A tryptophan on a β-strand of the antitermination protein NusG, from Bacteroidaceae, offers a binder two things at once: a backbone to pair with and a broad aromatic ring to cover. Here a 91-residue minibinder is edited against the surface around it, and each variant is compared with the working design, the best one so far. All structures and outcomes are computed predictions, untested by experiment.

Target sequence: MTFQYIIHHLDKPHSWFIVLTNPHTELNTKKKLEQQGFITYVPLVSVRRCWEGCIKEIHIPAIARCVFVYATDENVLRMQKEYTILNPQAVAALYQDQ

Starting binder: MKVKELLEKNGNKATLTVEDGGETFTVEVVREKVYDEEEKRYLYHYYFTIKDKNGNVANFKFITEDASPKELLRLIRILVKFFEFLREAAQ

In silico complex, binder last:
Amino acid sequence: MTFQYIIHHLDKPHSWFIVLTNPHTELNTKKKLEQQGFITYVPLVSVRRCWEGCIKEIHIPAIARCVFVYATDENVLRMQKEYTILNPQAVAALYQDQ
Amino acid sequence: MKVKELLEKNGNKATLTVEDGGETFTVEVVREKVYDEEEKRYLYHYYFTIKDKNGNVANFKFITEDASPKELLRLIRILVKFFEFLREAAQ
Repeated sequence: MTFQYIIHHLDKPHSWFIVLTNPHTELNTKKKLEQQGFITYVPLVSVRRCWEGCIKEIHIPAIARCVFVYATDENVLRMQKEYTILNPQAVAALYQDQ
Repeated sequence: MKVKELLEKNGNKATLTVEDGGETFTVEVVREKVYDEEEKRYLYHYYFTIKDKNGNVANFKFITEDASPKELLRLIRILVKFFEFLREAAQ
């Protein structure tokens, strides 16, 4: 619903693209992209961890190493100078066991 | 039938059903071979449209070398997960 509103107010075709980040830098990358004027999204999940002596709720990216950017092809060409845009060939690295 | 085979047989278009978490999603894939003036060669434009039973829709695009069946399946799984989260955020 919110992104449908954004789509209706844009004058050029936009699609979701994925910026590949280093682990644990997704929110920092999101902030940097937003400061540059891009429409971004990093889905978060709340995780309750039971560690010895502590129970803590933390918010982590639901999809690791990914910042979703709603952009035109021209935007992506400019982003590629500074950011890595995920392609299908690189997706396997996201699924490797650790 | 794998998504790549459907693309080859149906004019670079494929529709498939993906199940995640007990919910079923429709994934439409369009592949287009496009000459890229900057790279001076052909690249593929992949368009993914993900839909649920309630009419929510999201579109994704990739400009890339041709993708293998495994690469496409892995990508589709990530896009479905993202679509689920995007729906939650739109509420």

The tryptophan is target W16. In the starting design, N59 and K61 of the binder's fifth strand form hydrogen bonds with its backbone, while binder F60, F82 and L86 gather against it. The loop after that strand bonds to target Q89. The binder's helix then runs from target P88 and V91, past Y95 and F68, to Y41 and F3.

The N56F variant shows poorer predicted binding. Binder N56, early in the fifth strand, has no lasting contact with the target, and with phenylalanine there the binder cannot be placed reliably. The contacts do not explain the loss, and the starting sequence remains the working design.

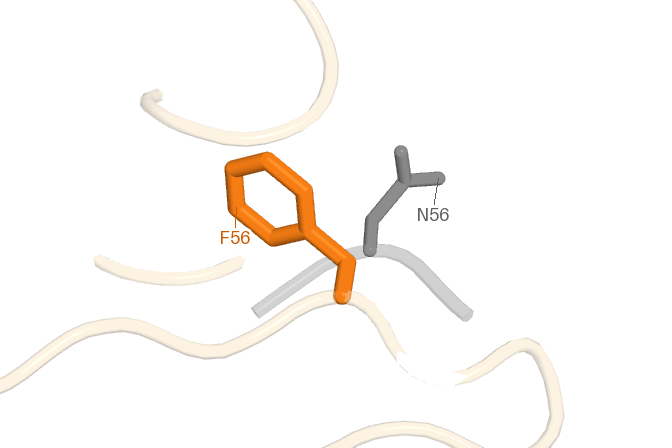
Binder edit N56F, with the old side chain gray and the new one orange; target residues, blue in these close-ups, are too distant to appear here. Only one of the repeated predictions is pictured each time, with dashes for its possible hydrogen bonds; some don't hold up in repeat predictions, and the text doesn't count them.

With I63H and E71Y together, the predicted binding outlook is likely negative. Binder I63, on the strand, only grazes target D73, whereas binder E71, near the start of the helix, rests against target P88 and Q89. The variant has no dependable docked arrangement. A bulky ring may fit badly beside the proline, but either edit could be responsible, and neither is kept.

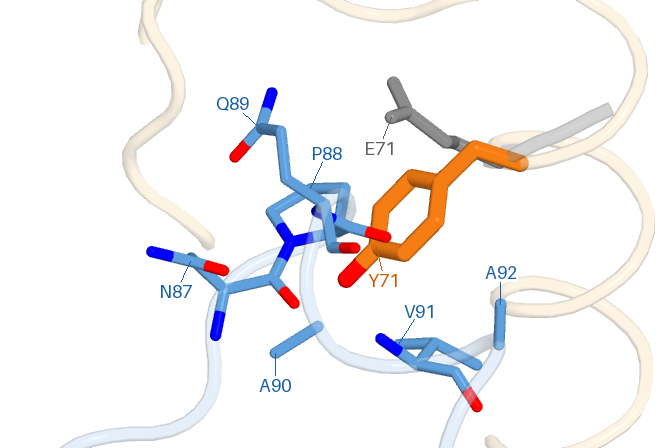
E71Y, laid onto the working design's pose, beside target residues N87 through A92.

Given N59Y and L86M, predicted binding stays about level. Binder Y59 keeps the backbone hydrogen bond to target W16, which needs no particular side chain, and adds contact with target I7. In the helix, methionine still meets target F3 and W16 but gives up the leucine's contact with Y41, while binder L72 comes against target P88. Gains and losses may cancel, and the working design is unchanged.

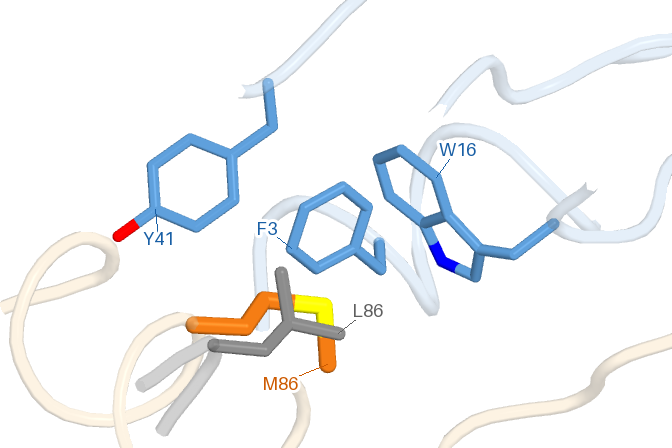
L86M with target F3, W16 and Y41.

The variant carrying E71P and R77K is predicted to bind more poorly. Both edits fall in the binder's helix, where E71 lies against target P88 and Q89 and R77 just brushes target Y95. No trustworthy complex emerges. Lysine preserves the arginine's charge, so proline is chemically the more drastic change, although this pair cannot separate the two. Both are dropped.

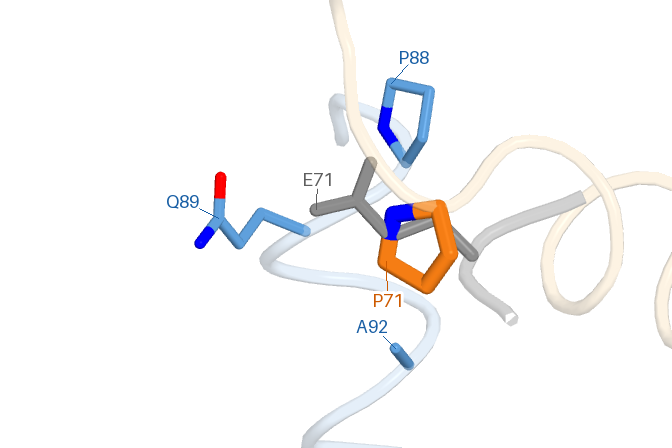
E71P with target P88, Q89 and A92.

For E71P alone, the computed binding outlook is likely negative, and the binder's position is again uncertain. The proline is therefore enough to do harm without R77K. It removes the long side chain that lay along target P88 and Q89, and its ring restricts the backbone, which may distort the start of the helix.

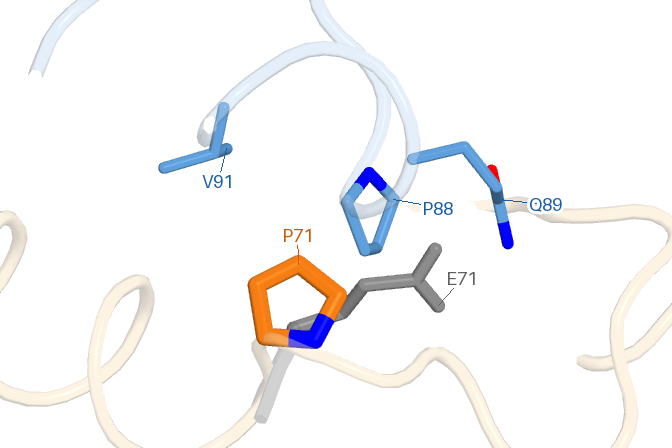
E71P, superimposed on the working design's pose, near target P88, Q89 and V91.

Modelled binding drops with A58E. Binder A58 sits just before the stretch of strand that pairs with target W16 and makes no steady contact itself. The glutamate variant yields no reliable pose. A longer, charged side chain may be hard to accommodate here, but no lost contact accounts for the result.

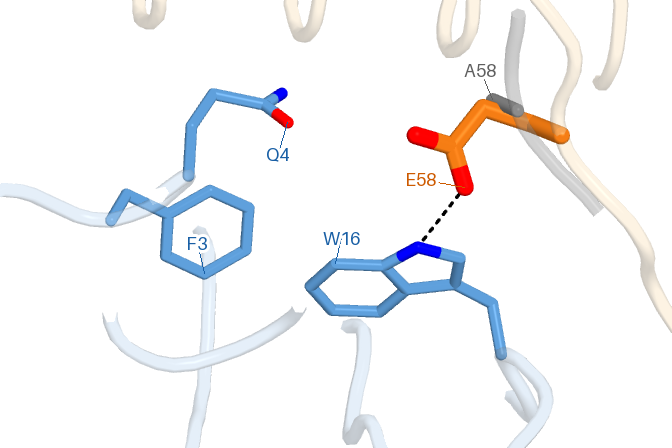
A58E with target F3, Q4 and W16.

The variant with K61V and L75Q shows poorer binding in the prediction. Besides its backbone bond to target W16, binder K61 lies against target F17 and forms a salt bridge with D73. Binder L75, in the helix, covers target P88 and V91. Valine cannot make the salt bridge, and glutamine brings a polar amide to a nonpolar patch. Either could explain why the variant has no well-defined placement.

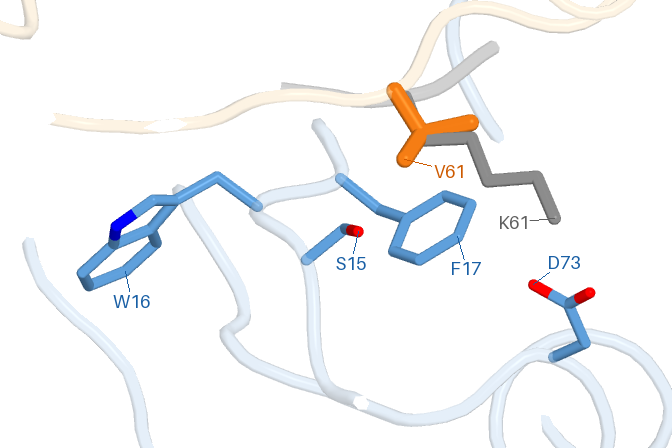
K61V, overlaid on the working design's pose, with target S15, W16, F17 and D73.

The predicted binding outlook for N59E is likely negative. Binder N59 holds target W16 through its backbone, yet with glutamate the complex becomes uncertain. Since tyrosine is tolerated here, at least alongside L86M, size is an unlikely cause. The negative charge may be unfavorable, though the contacts do not show why.

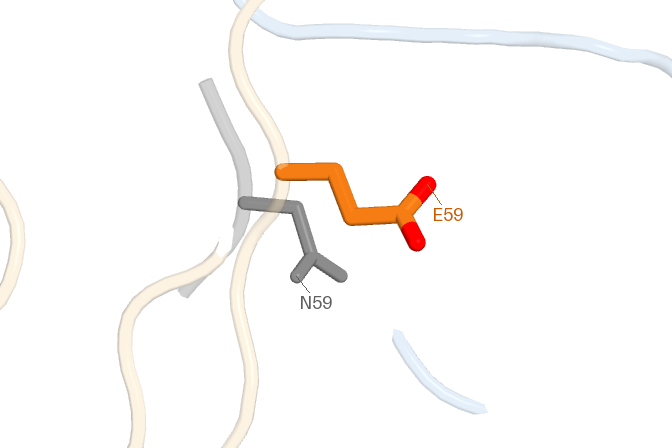
N59E, with no target residue near enough to be drawn.

Given L75Y and A90M, expected binding drops. Both edits enlarge helix side chains that already touch the target, L75 at target P88 and V91 and binder A90 at target F3. The variant cannot be docked with confidence. Extra bulk might hold the helix away from the surface, but the effect cannot be assigned to one position.

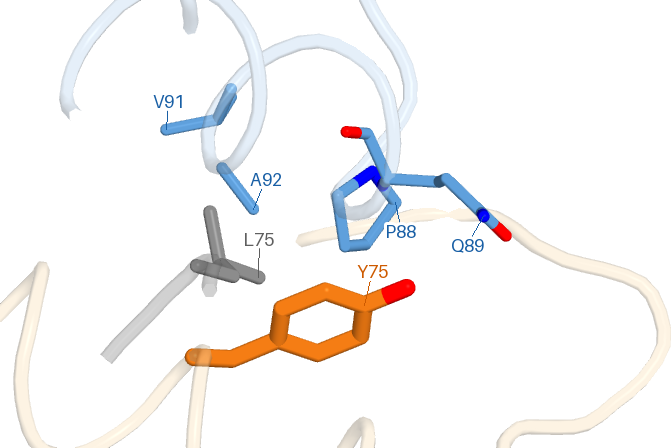
L75Y with target P88, Q89, V91 and A92.

The F62L variant shows weaker predicted binding. Binder F62 projects from the strand onto target I18 and P88, and its replacement leaves the binding mode unresolved. Leucine is also hydrophobic, so the reach and flat shape of the ring are probably what suit this spot.

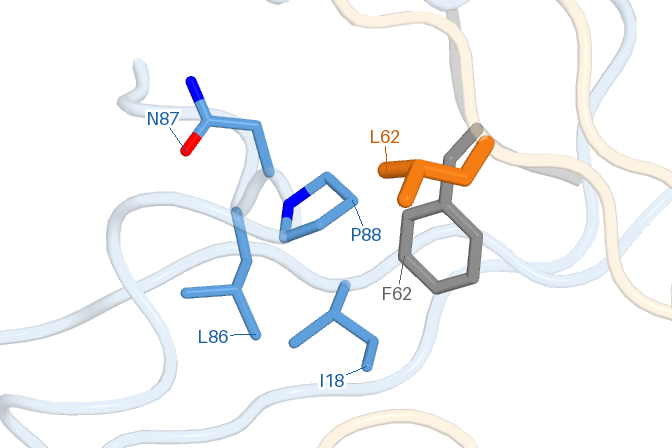
F62L, laid onto the working design's pose, with target I18, L86, N87 and P88.

For K61V with A90S, the modelled binding outlook is likely negative. The first edit removes the charge that pairs with target D73, and the second adds a hydroxyl where the end of the helix meets target F3. No convincing pose results. Both variants containing K61V fare worse, which suggests the lysine matters, although it is not changed alone in either.

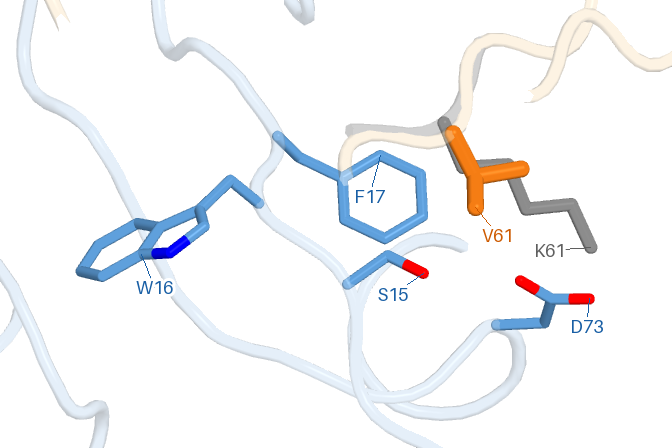
K61V, set in the working design's pose, beside target S15, W16, F17 and D73.

With L79I and A90S, predicted binding rises. Neither helix position gains a firm contact: binder L79 grazed target I18 and isoleucine has no steady partner, while serine only skims target F3 and Q4 where alanine rested on F3. The gains lie elsewhere, as binder F60 and I78 reach target F68 and binder R74 reaches target V91. The helix may be seated better, though neither edit can be credited alone. Both enter the working design.

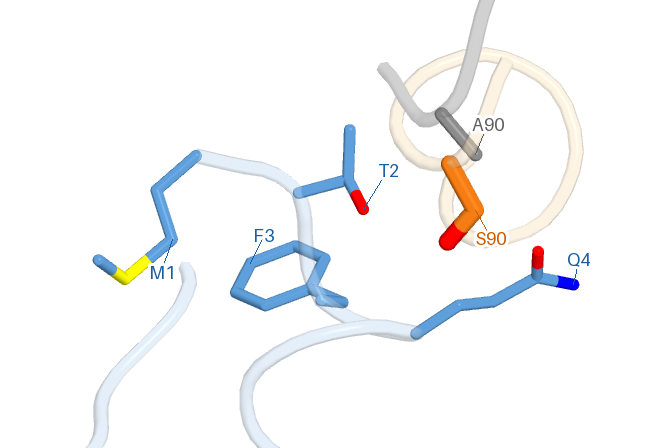
A90S with target M1, T2, F3 and Q4.

The variant combining F60Y and K81G shows far poorer predicted binding. In the working design, binder F60 contacts target W16 and F68, and K81 leans from the helix onto target I63. Tyrosine puts a hydroxyl into an aromatic cluster, while glycine removes a side chain and tends to destabilize helices. Either might account for the loss of a credible pose, and neither is carried forward.

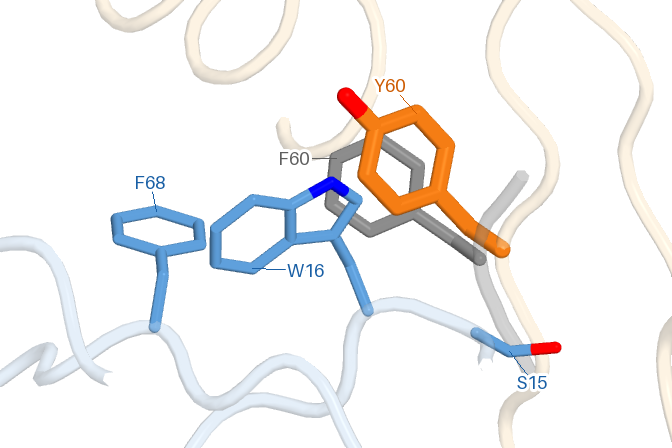
F60Y, superimposed on the working design's pose, with target S15, W16 and F68.

The computed binding outlook for F82Y is likely negative, by a wide margin. Binder F82 extends from the helix among target W16, Y41 and F68, and one added hydroxyl leaves the binder without a reliable placement. The likely reason is that this aromatic pocket has neither room nor a hydrogen-bonding partner for the oxygen, which would have to shed water to enter.

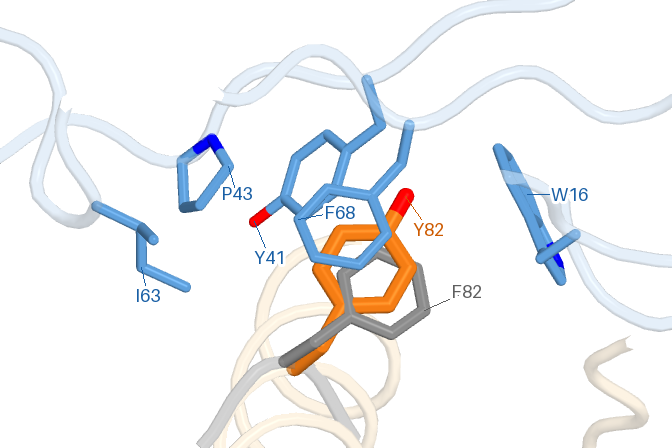
F82Y with target W16, Y41, P43, I63 and F68.

Given F62L and F82L, predicted binding drops steeply. The edits remove the binder's ring at target I18 and its ring among target W16, Y41 and F68, and the complex is no longer well defined. F62L is already unfavorable alone in the starting design, so the share due to F82L is unknown. Leucines probably fill these spaces less completely.

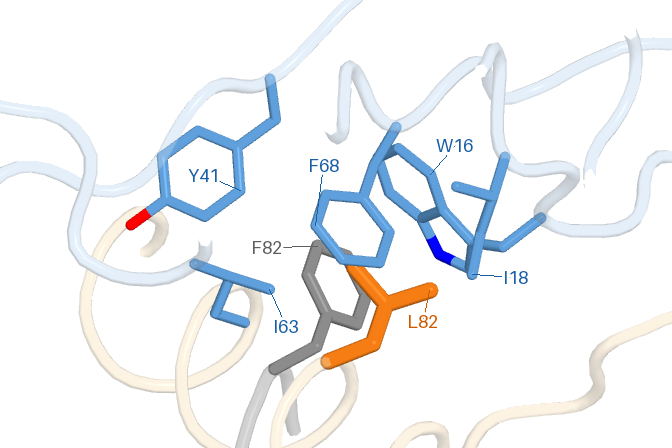
F82L, overlaid on the working design's pose, with target W16, I18, Y41, I63 and F68.

The I78V variant shows essentially unchanged binding in the prediction. Binder I78, in mid-helix, touches target F68 and V91, whereas the shorter valine touches target Y95. Binder R74 meanwhile loses both its packing and its backbone hydrogen bond with Y95. The position seems to accept either branched hydrophobic residue, and the working design keeps isoleucine.

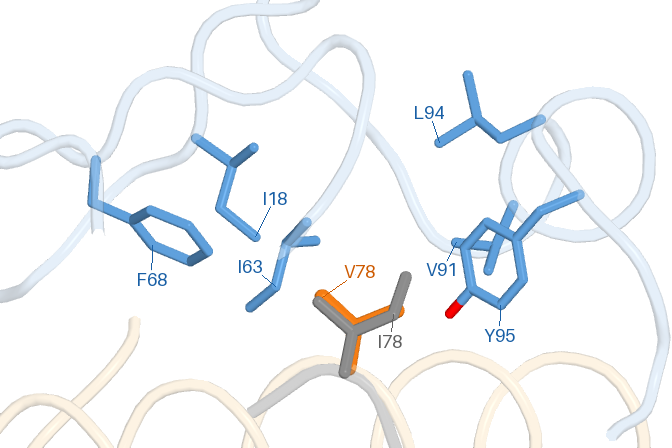
I78V with target I18, I63, F68, V91, L94 and Y95.

For L75V, the predicted binding outlook is likely positive. Leucine covered target P88 and V91, and valine retains only P88. Binder R74 also loses its backbone bond with target Y95, but binder F62 regains contact with target P88 and binder L86 with target Y41. A smaller nonpolar side chain may let the surrounding interface close more snugly, a reading consistent with the poorer variants containing polar glutamine or bulky tyrosine here. L75V joins the working design.

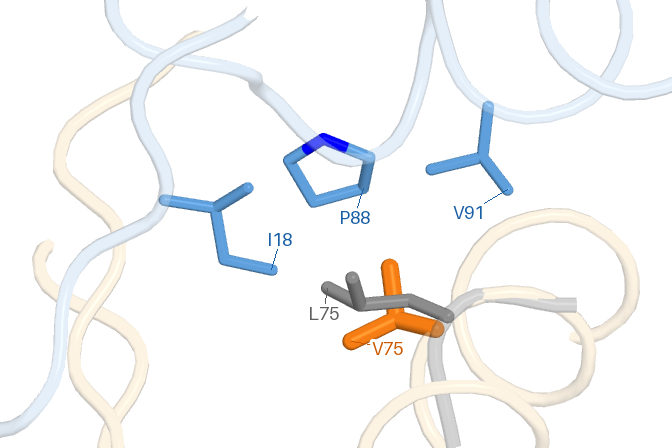
L75V with target I18, P88 and V91.

With F85S, modelled binding drops. Binder F85, late in the helix, spreads over target P43, V45 and A62 and has a backbone hydrogen bond with target Y41. Serine keeps that bond, adds another to Y41 and touches Y41 and P43, but no longer reaches V45 or A62. Binder K81 picks up target A62. The new contacts apparently do not repay the nonpolar surface left uncovered, so phenylalanine stays.

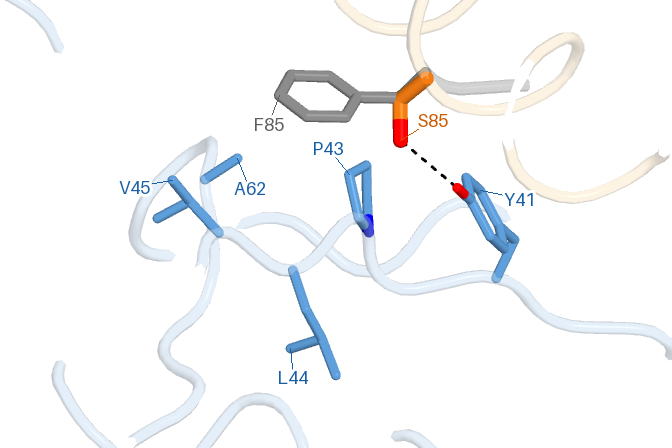
F85S with target Y41, P43, L44, V45 and A62.

The D66R variant shows better predicted binding. This binder loop position makes a backbone hydrogen bond to target Q89 both before and after the edit. Elsewhere, binder L72 gains contact with target P88 and binder F85 with target Y41, while binder R77 leaves target Y95. The arginine forms no new salt bridge with the target, so its own contacts do not explain the gain, which may reflect altered loop shape or overall charge. The edit is kept.

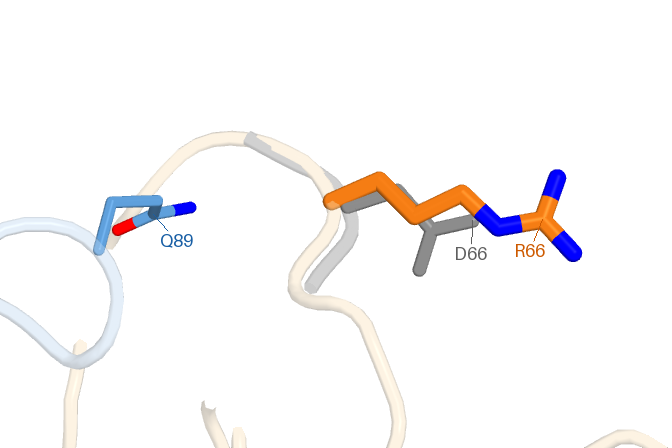
D66R with target Q89.

The best design overall thus carries D66R, L75V, L79I and A90S. It is predicted to bind far better than the starting design, and its interface is modelled with confidence.

Final binder: MKVKELLEKNGNKATLTVEDGGETFTVEVVREKVYDEEEKRYLYHYYFTIKDKNGNVANFKFITERASPKELLRVIRIIVKFFEFLREASQ

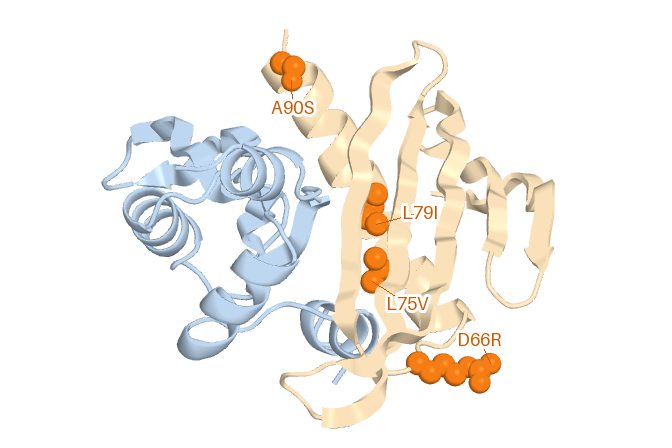
The whole final complex, with the target pale blue, the binder pale orange and the side chains that differ from the start as orange spheres.

The predictions favor a binder that pairs a strand with the backbone of target W16, through positions 59 and 61, and covers the neighboring surface with nonpolar rings. Phenylalanine suits binder positions 60 and 82 around target W16 and F68, position 62 over target I18 and P88, and position 85 across target Y41, P43, V45 and A62. Lysine at 61 appears useful for its salt bridge with target D73. Around target P88 and Q89, the favored arrangement has hydrogen bonds from binder residues 64 to 66, arginine in preference to aspartate at 66, glutamate retained at 71 and a compact valine at 75. Position 78 accepts isoleucine or valine, and I79 and S90 are favored as a pair.

The predictions disfavor a hydroxyl on the ring at binder position 82, smaller replacements for the rings at 62 and 85, proline at 71, glutamate at 58 or 59, and phenylalanine at 56. The improvements all leave the aromatic residues intact, and their added packing appears at positions other than those edited, which suggests that this target rewards adjustments that seat the existing interface more closely.